# Fitting a nanobody to the endoribonuclease YbeY

The surface covered by this nanobody combined strands, a helix and neighbouring loops of YbeY, an endoribonuclease from Acholeplasmataceae. It offered exposed hydrophobic side chains with acidic residues nearby. All structures and binding effects described here came from computational prediction, not laboratory measurement.

Target sequence: MRKIMKINLFLEVKEEFAFEDLIKKIAKLFKDKKSLSLIIVNDKQMRDINFQYRDLDKTTDVLSFPDTEEDYLGDIFISLDKVKLQAVEYEHSEMEEFARLLIHGILHLVGYDHIKDEDHEVMVKKEEELLKKLFG

Starting nanobody, 116 residues: EVKLVESGGGLVQPGGSLRLSCAASGSISRLPLMGWYRQTPGKQRDLVADILGRVYITYGDSVKGRFTISRDNTKNTVYLQMNSLKPEDTAVYYCYGRQNPNAEYWGQGTQVTVSS

Folding the sequences together gives this model.
Amino acid sequence: MRKIMKINLFLEVKEEFAFEDLIKKIAKLFKDKKSLSLIIVNDKQMRDINFQYRDLDKTTDVLSFPDTEEDYLGDIFISLDKVKLQAVEYEHSEMEEFARLLIHGILHLVGYDHIKDEDHEVMVKKEEELLKKLFG
Amino acid sequence: EVKLVESGGGLVQPGGSLRLSCAASGSISRLPLMGWYRQTPGKQRDLVADILGRVYITYGDSVKGRFTISRDNTKNTVYLQMNSLKPEDTAVYYCYGRQNPNAEYWGQGTQVTVSS
Repeated sequence: MRKIMKINLFLEVKEEFAFEDLIKKIAKLFKDKKSLSLIIVNDKQMRDINFQYRDLDKTTDVLSFPDTEEDYLGDIFISLDKVKLQAVEYEHSEMEEFARLLIHGILHLVGYDHIKDEDHEVMVKKEEELLKKLFG
Repeated sequence: EVKLVESGGGLVQPGGSLRLSCAASGSISRLPLMGWYRQTPGKQRDLVADILGRVYITYGDSVKGRFTISRDNTKNTVYLQMNSLKPEDTAVYYCYGRQNPNAEYWGQGTQVTVSS
């Protein structure tokens, strides 16, 4: 009996959200069956979160907060405003940009538990592998 | 269906403390957003505090530094520790939860009265 990663979607924006099916496909890419919360915010909300956690030296498009509780990976926040802006900037679809940010966020949550000494380069390679499986 | 049940309200003297609890039950054992609103007669409900996920906490201006929100996901419970209570904190306190913009849940409320 197959069990997949459970992504609990939470919308803090009133805009239409078109990526629910994509989230399900992305969840199937991961062997980890734990749950996580995916919270969709705007840029103002993301700035507040980033300011509240001043030690975060990360982009303002996705933030990952790992958790050590049983059966829970943590929280991922994605700015829908940044998805739209970066899709235009990088000349690809919003669907592709959202997938990139979500996969990146998930890898931080799962890789934090398993990566000892490897860093950015291993993570980027894994991201590209998963994106190729999703779109490829 | 999700059901929210508040407890912990009551009568307390100015400067005192109370701890409110709200348990979520039903087919959804966890709500990503949980929190507290309060209402005095003749006014709209005001945000007291909420917590989104585990990390994003928002407080109303009048309670910052005096109230602390926390949650225990293993018990599906959110707490509000209220310290340094003032008469103006007298209100009905409602537990609030949201799965998404179209799925909100409210408790029945618990009375907090701060009076000498």

Numbering runs sequentially along each chain, without an antibody scheme. Mutations always refer to the binder, and each round was compared with the baseline, the best design up to that point.

## Round 1

L33I, R54E and I57E made the nanobody far less likely to bind, by the model. No reliable pose emerged. In CDR2, Arg54 had formed salt bridges with target Asp67 and Glu69, so a glutamate there plausibly turned attraction into repulsion. The other mutations, at CDR1's Leu33 and CDR2's Ile57, may also have contributed.

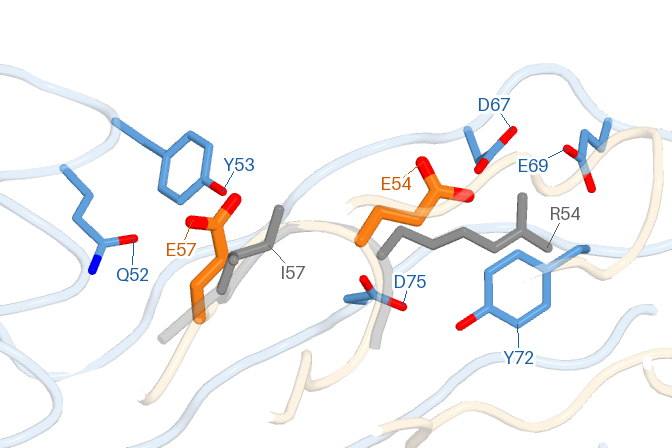
R54E and I57E near target Gln52, Asp67 and Glu69, with old side chains gray, new ones orange and target residues blue. In every panel, a dashed line is a polar contact in that particular model; the text goes by what most predictions agree on, which may be fewer bonds.

## Round 2

With P32R, P101R and A103L, the design was far inferior by the score. The model could not place it with confidence. Binder Pro32 had rested against target Phe10, where a long, charged arginine may have fitted poorly. In CDR3, Pro101 had only grazed the target, and Ala103 had made no consistent contact.

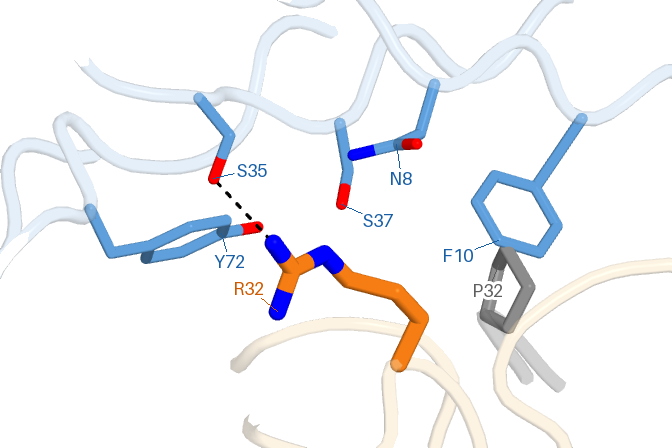
P32R beside target Phe10, Ser37 and Tyr72.

## Round 3

Y56F, I57Y and P101I gave a design more likely to bind, by the model, and it became the baseline. Binder Phe56 lay against target Asp48 and Ile49, whereas tyrosine had met Ile49 and Phe77. Binder Tyr57 kept the backbone hydrogen bond to target Gln52 and added packing against it.

Binder Ile101 packed against target Lys14 and formed a backbone-to-backbone hydrogen bond with Leu11. Proline lacks an amide hydrogen, so its replacement may have allowed this pairing, although no mutation was tested alone.

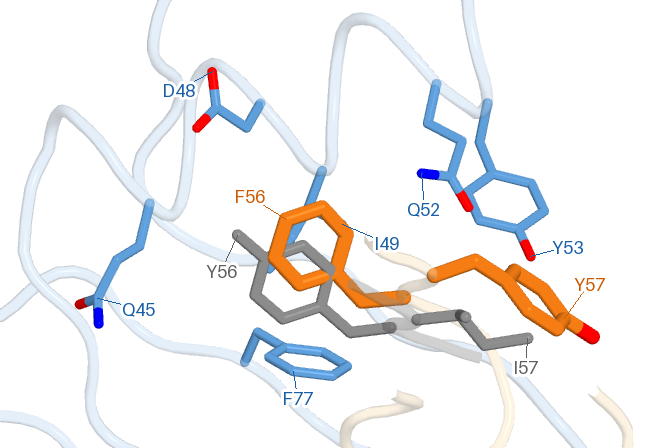
Y56F and I57Y with target Asp48, Ile49, Gln52 and Phe77.

## Round 4

The combination of P32I, G53Y and Q99I scored as far inferior. It yielded no dependable complex. Binder Gly53 had lightly touched target Ile39 and Asp75, while binder Pro32 and Gln99 lay by target Phe10. Larger side chains at 32 and 53 might have crowded this area.

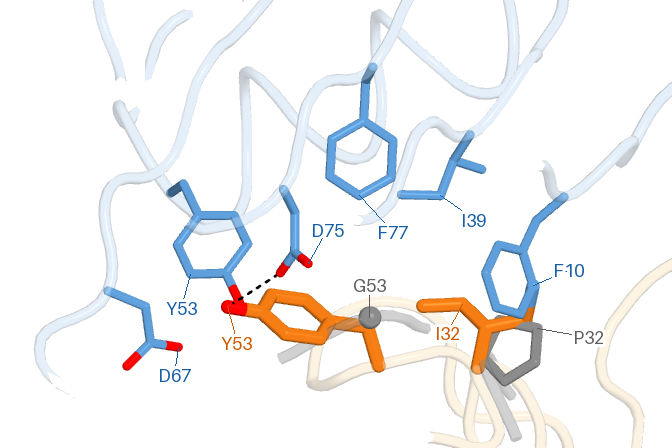
G53Y and P32I near target Phe10, Ile39 and Asp75.

## Round 5

G53K alone left the nanobody much less likely to bind, by the model. A lysine might have complemented target Asp75, but no trustworthy pose remained to inspect. In this sequence, the loop may have needed glycine's small size or flexibility.

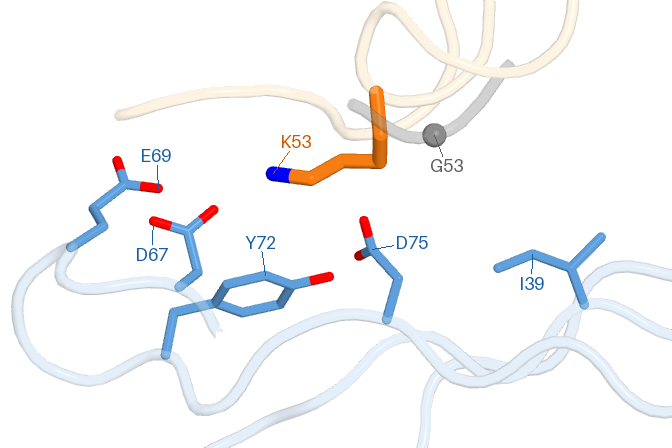
G53K near target Ile39, Asp67 and Asp75.

## Round 6

R30A, F56Q and N100S were together far inferior by the score. The binding geometry again became uncertain. Binder Arg30 and Asn100 had made only marginal contacts, but Phe56 had covered target Asp48 and Ile49. Replacing its hydrophobic ring with a polar amide was a plausible, unisolated cause.

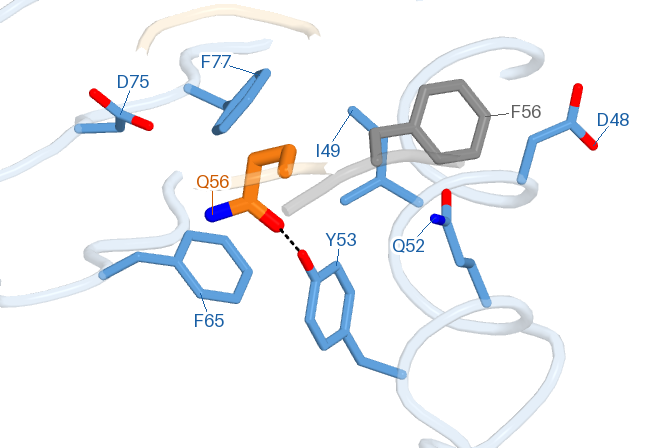
F56Q beside target Asp48, Ile49 and Phe77.

## Round 7

After F56Y, Y57I and I101R, the model rated binding less likely. Binder Tyr56 actually reached more of the target, including Gln45 and Phe77, and hydrogen-bonded to Asp48. However, binder Ile57 lost the packing on target Gln52, and Arg101 traded the Leu11 and Lys14 contacts for a hydrogen bond to target Glu15's backbone. These losses may have outweighed the gains.

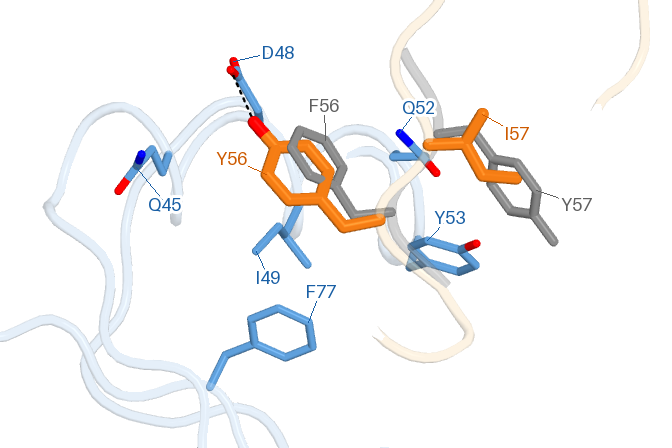
F56Y and Y57I with target Gln45, Asp48, Ile49 and Gln52.

## Round 8

F56V, Y57V and Q99V left the score about level, so the baseline stayed. Binder Val56 packed against target Ile49, Tyr53, Phe65 and Phe77, while binder Val55 lost its packing on Tyr53 and Phe77. Hydrophobic contact thus seemed merely redistributed. Binder Val57 made backbone hydrogen bonds to target Gln52 and Tyr53, and Val99 only brushed the surface.

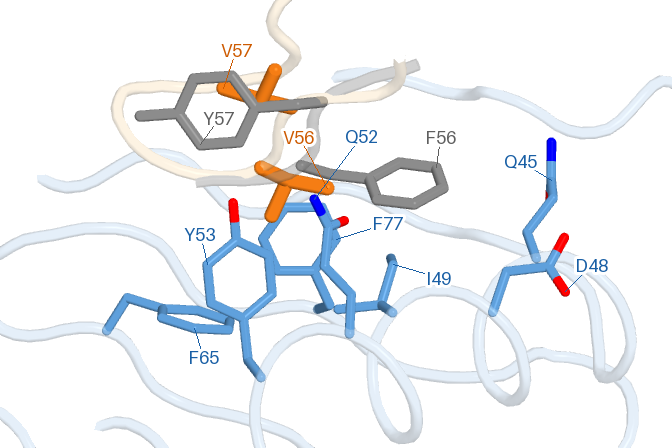
F56V and Y57V with target Ile49, Gln52, Tyr53, Phe65 and Phe77.

## Round 9

The single mutation P32A was superior by the score and was carried forward. Alanine packed against target Phe10 just as proline had, so the contacts did not explain the gain. Removing proline's ring may have relaxed CDR1 while keeping the side chain small.

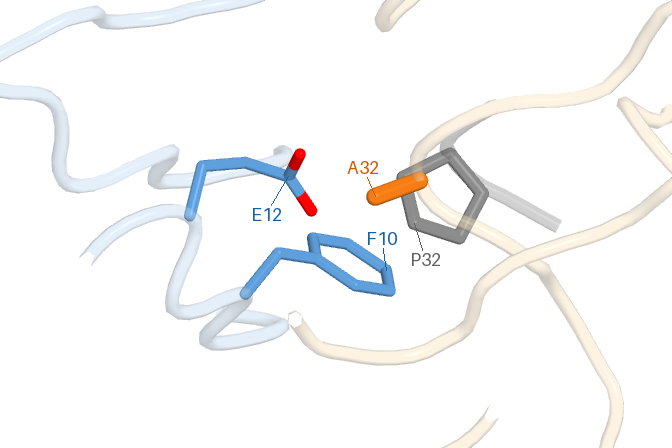
P32A beside target Phe10 and Glu12.

## Round 10

L31F, N100F and I101V made binding far less likely, by the model. In the baseline, binder Asn100 and Ile101 had both hydrogen-bonded to the backbone of target Leu11. Both bonds disappeared, which probably mattered, although Val101 still packed against target Lys14. Binder Phe31 only skimmed target Phe10, and binder Arg30 came close to the similarly charged target Lys6.

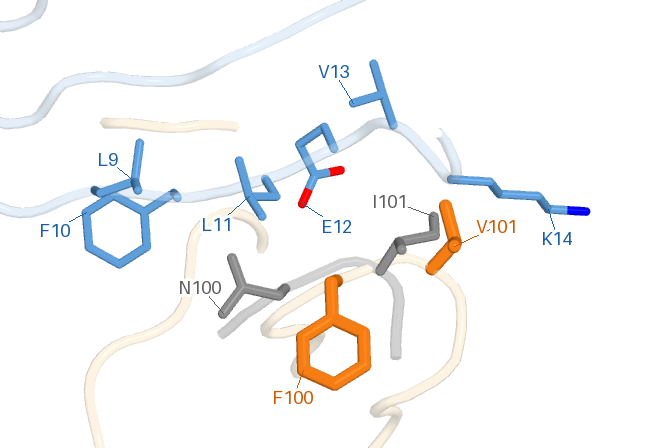
I101V and N100F along target Leu11, Glu12 and Lys14.

## Round 11

By the score, Y57Q was inferior to the baseline. The backbone hydrogen bond to target Gln52 survived, so the contacts offered no clear explanation. Because the mutation stood alone, it did show that the model preferred tyrosine to glutamine here.

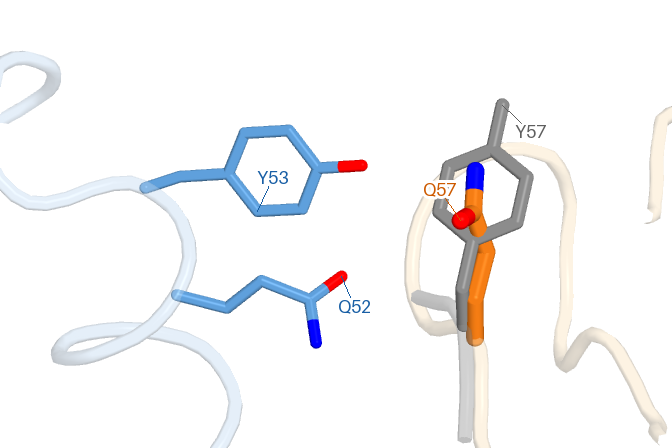
Y57Q beside target Gln52 and Tyr53.

## Round 12

With A103V, the nanobody was about as likely to bind as before, by the model. Neither side chain at this CDR3 position touched the target consistently, and the mutation was not kept.

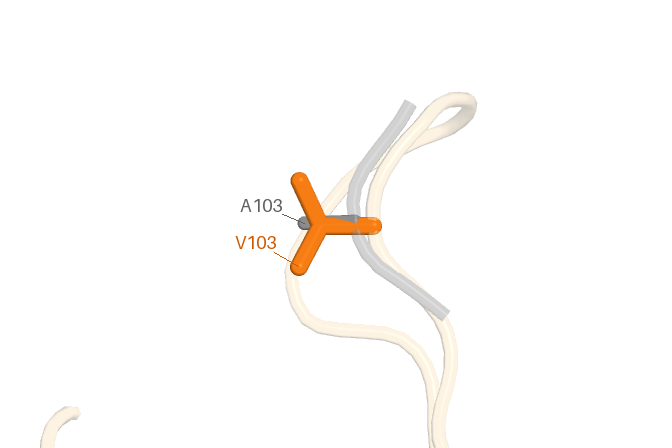
A103V, with no target residue close enough to draw.

## Round 13

S29M, R30G and G53K produced a design superior by the score, which replaced the baseline. Binder Met29 reached target Leu9, where serine had made no lasting contact, while Gly30 gave up arginine's packing on target Phe10 and Tyr72. Binder Lys53 hydrogen-bonded to target Ser37 and packed against Ile39 and Asp75. Meanwhile, binder Leu52 lost its packing on target Ile39, and Arg54 its backbone hydrogen bond to Asp75.

G53K alone had fared very poorly in round 5. The altered CDR1, now including Ala32, may have made room for lysine, but no single mutation could be credited.

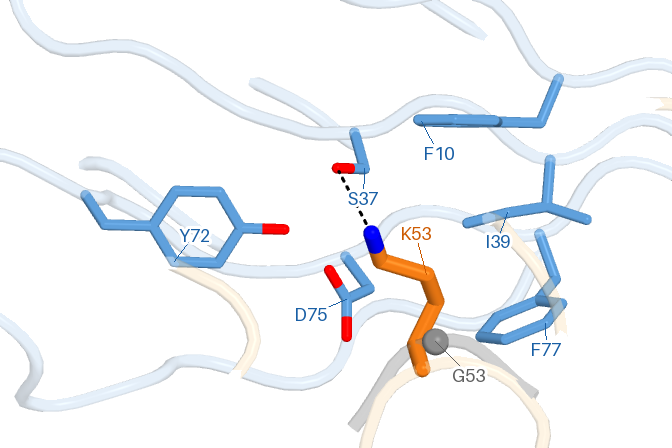
G53K with target Ser37, Ile39 and Asp75.

## Round 14

E104S made no appreciable difference to the score and was not retained. Neither residue engaged the target from this CDR3 position. Contacts shifted elsewhere, including loss of binder Arg54's salt bridge to target Glu69, without a net effect.

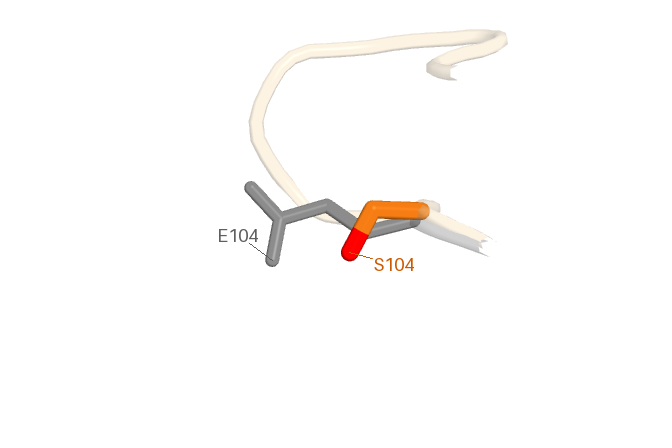
E104S, with no target residue within drawing range.

## Round 15

A nanobody carrying A32Y, K53G and N100G was far less likely to bind, by the model. Binder Tyr32 spread across target Phe10, Ser37, Ile39 and Asp75, hydrogen-bonding to Asp75 and covering the area Lys53 had held. Binder Gly100 lost the packing on target Leu11, and framework hydrogen bonds to target Glu69 vanished. The tyrosine apparently could not compensate for these losses.

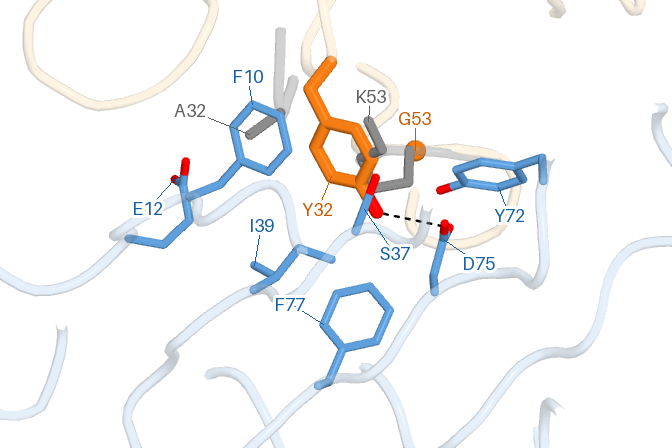
A32Y and K53G with target Phe10, Ser37, Ile39 and Asp75.

## Round 16

Tried on the newer baseline, A103V again scored about the same. The position still had no stable contact with the target, and alanine stayed.

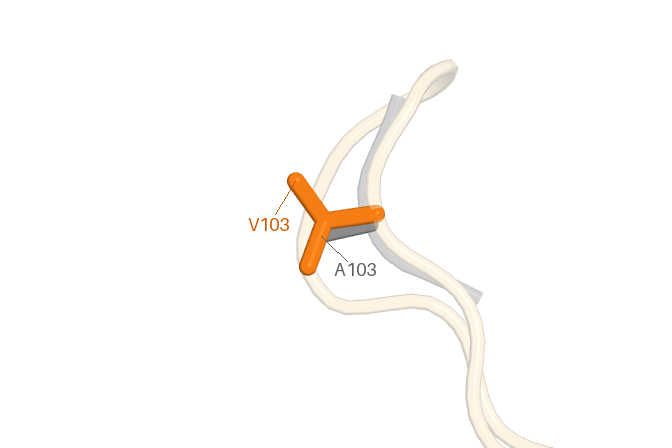
A103V, shown without target residues because none is near enough.

## What this target wants from a binder

The best design came from round 13 and carried S29M, R30G, P32A, G53K, Y56F, I57Y and P101I. By the model, it was far more likely to bind than the starting nanobody, with moderate confidence in its interface.

Final sequence: EVKLVESGGGLVQPGGSLRLSCAASGSIMGLALMGWYRQTPGKQRDLVADILKRVFYTYGDSVKGRFTISRDNTKNTVYLQMNSLKPEDTAVYYCYGRQNINAEYWGQGTQVTVSS

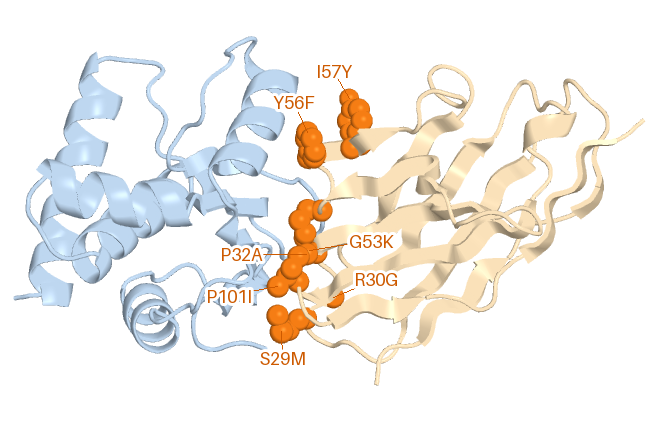
The final complex, with the target pale blue, the binder pale orange and side chains differing from the start as orange spheres.

The predictions favored a largely hydrophobic CDR2. Binder Leu52, Val55 and Phe56 together covered target Ile49, Tyr53, Phe65 and Phe77, while Tyr57 held Gln52. Valines at 56 and 57 were tolerated in combination. Positive side chains suited the acidic borders, with binder Arg54 facing target Asp67 and Glu69, and binder Arg98 facing Glu12.

In CDR1, the model preferred a small alanine at 32 against target Phe10. Binder Lys53 was favored only alongside Met29, Gly30 and Ala32. In CDR3, the favored arrangement placed Asn100 against target Leu11, with Ile101 pairing to that residue's backbone. Binder positions 103 and 104 were indifferent to the changes tried.

The predictions argued against glutamine at binder position 57 and lysine at 53 without the CDR1 changes. Less certainly, since these mutations came in groups, they discouraged an acid at 54, glutamine at 56, bulky residues at 32 and replacing Asn100.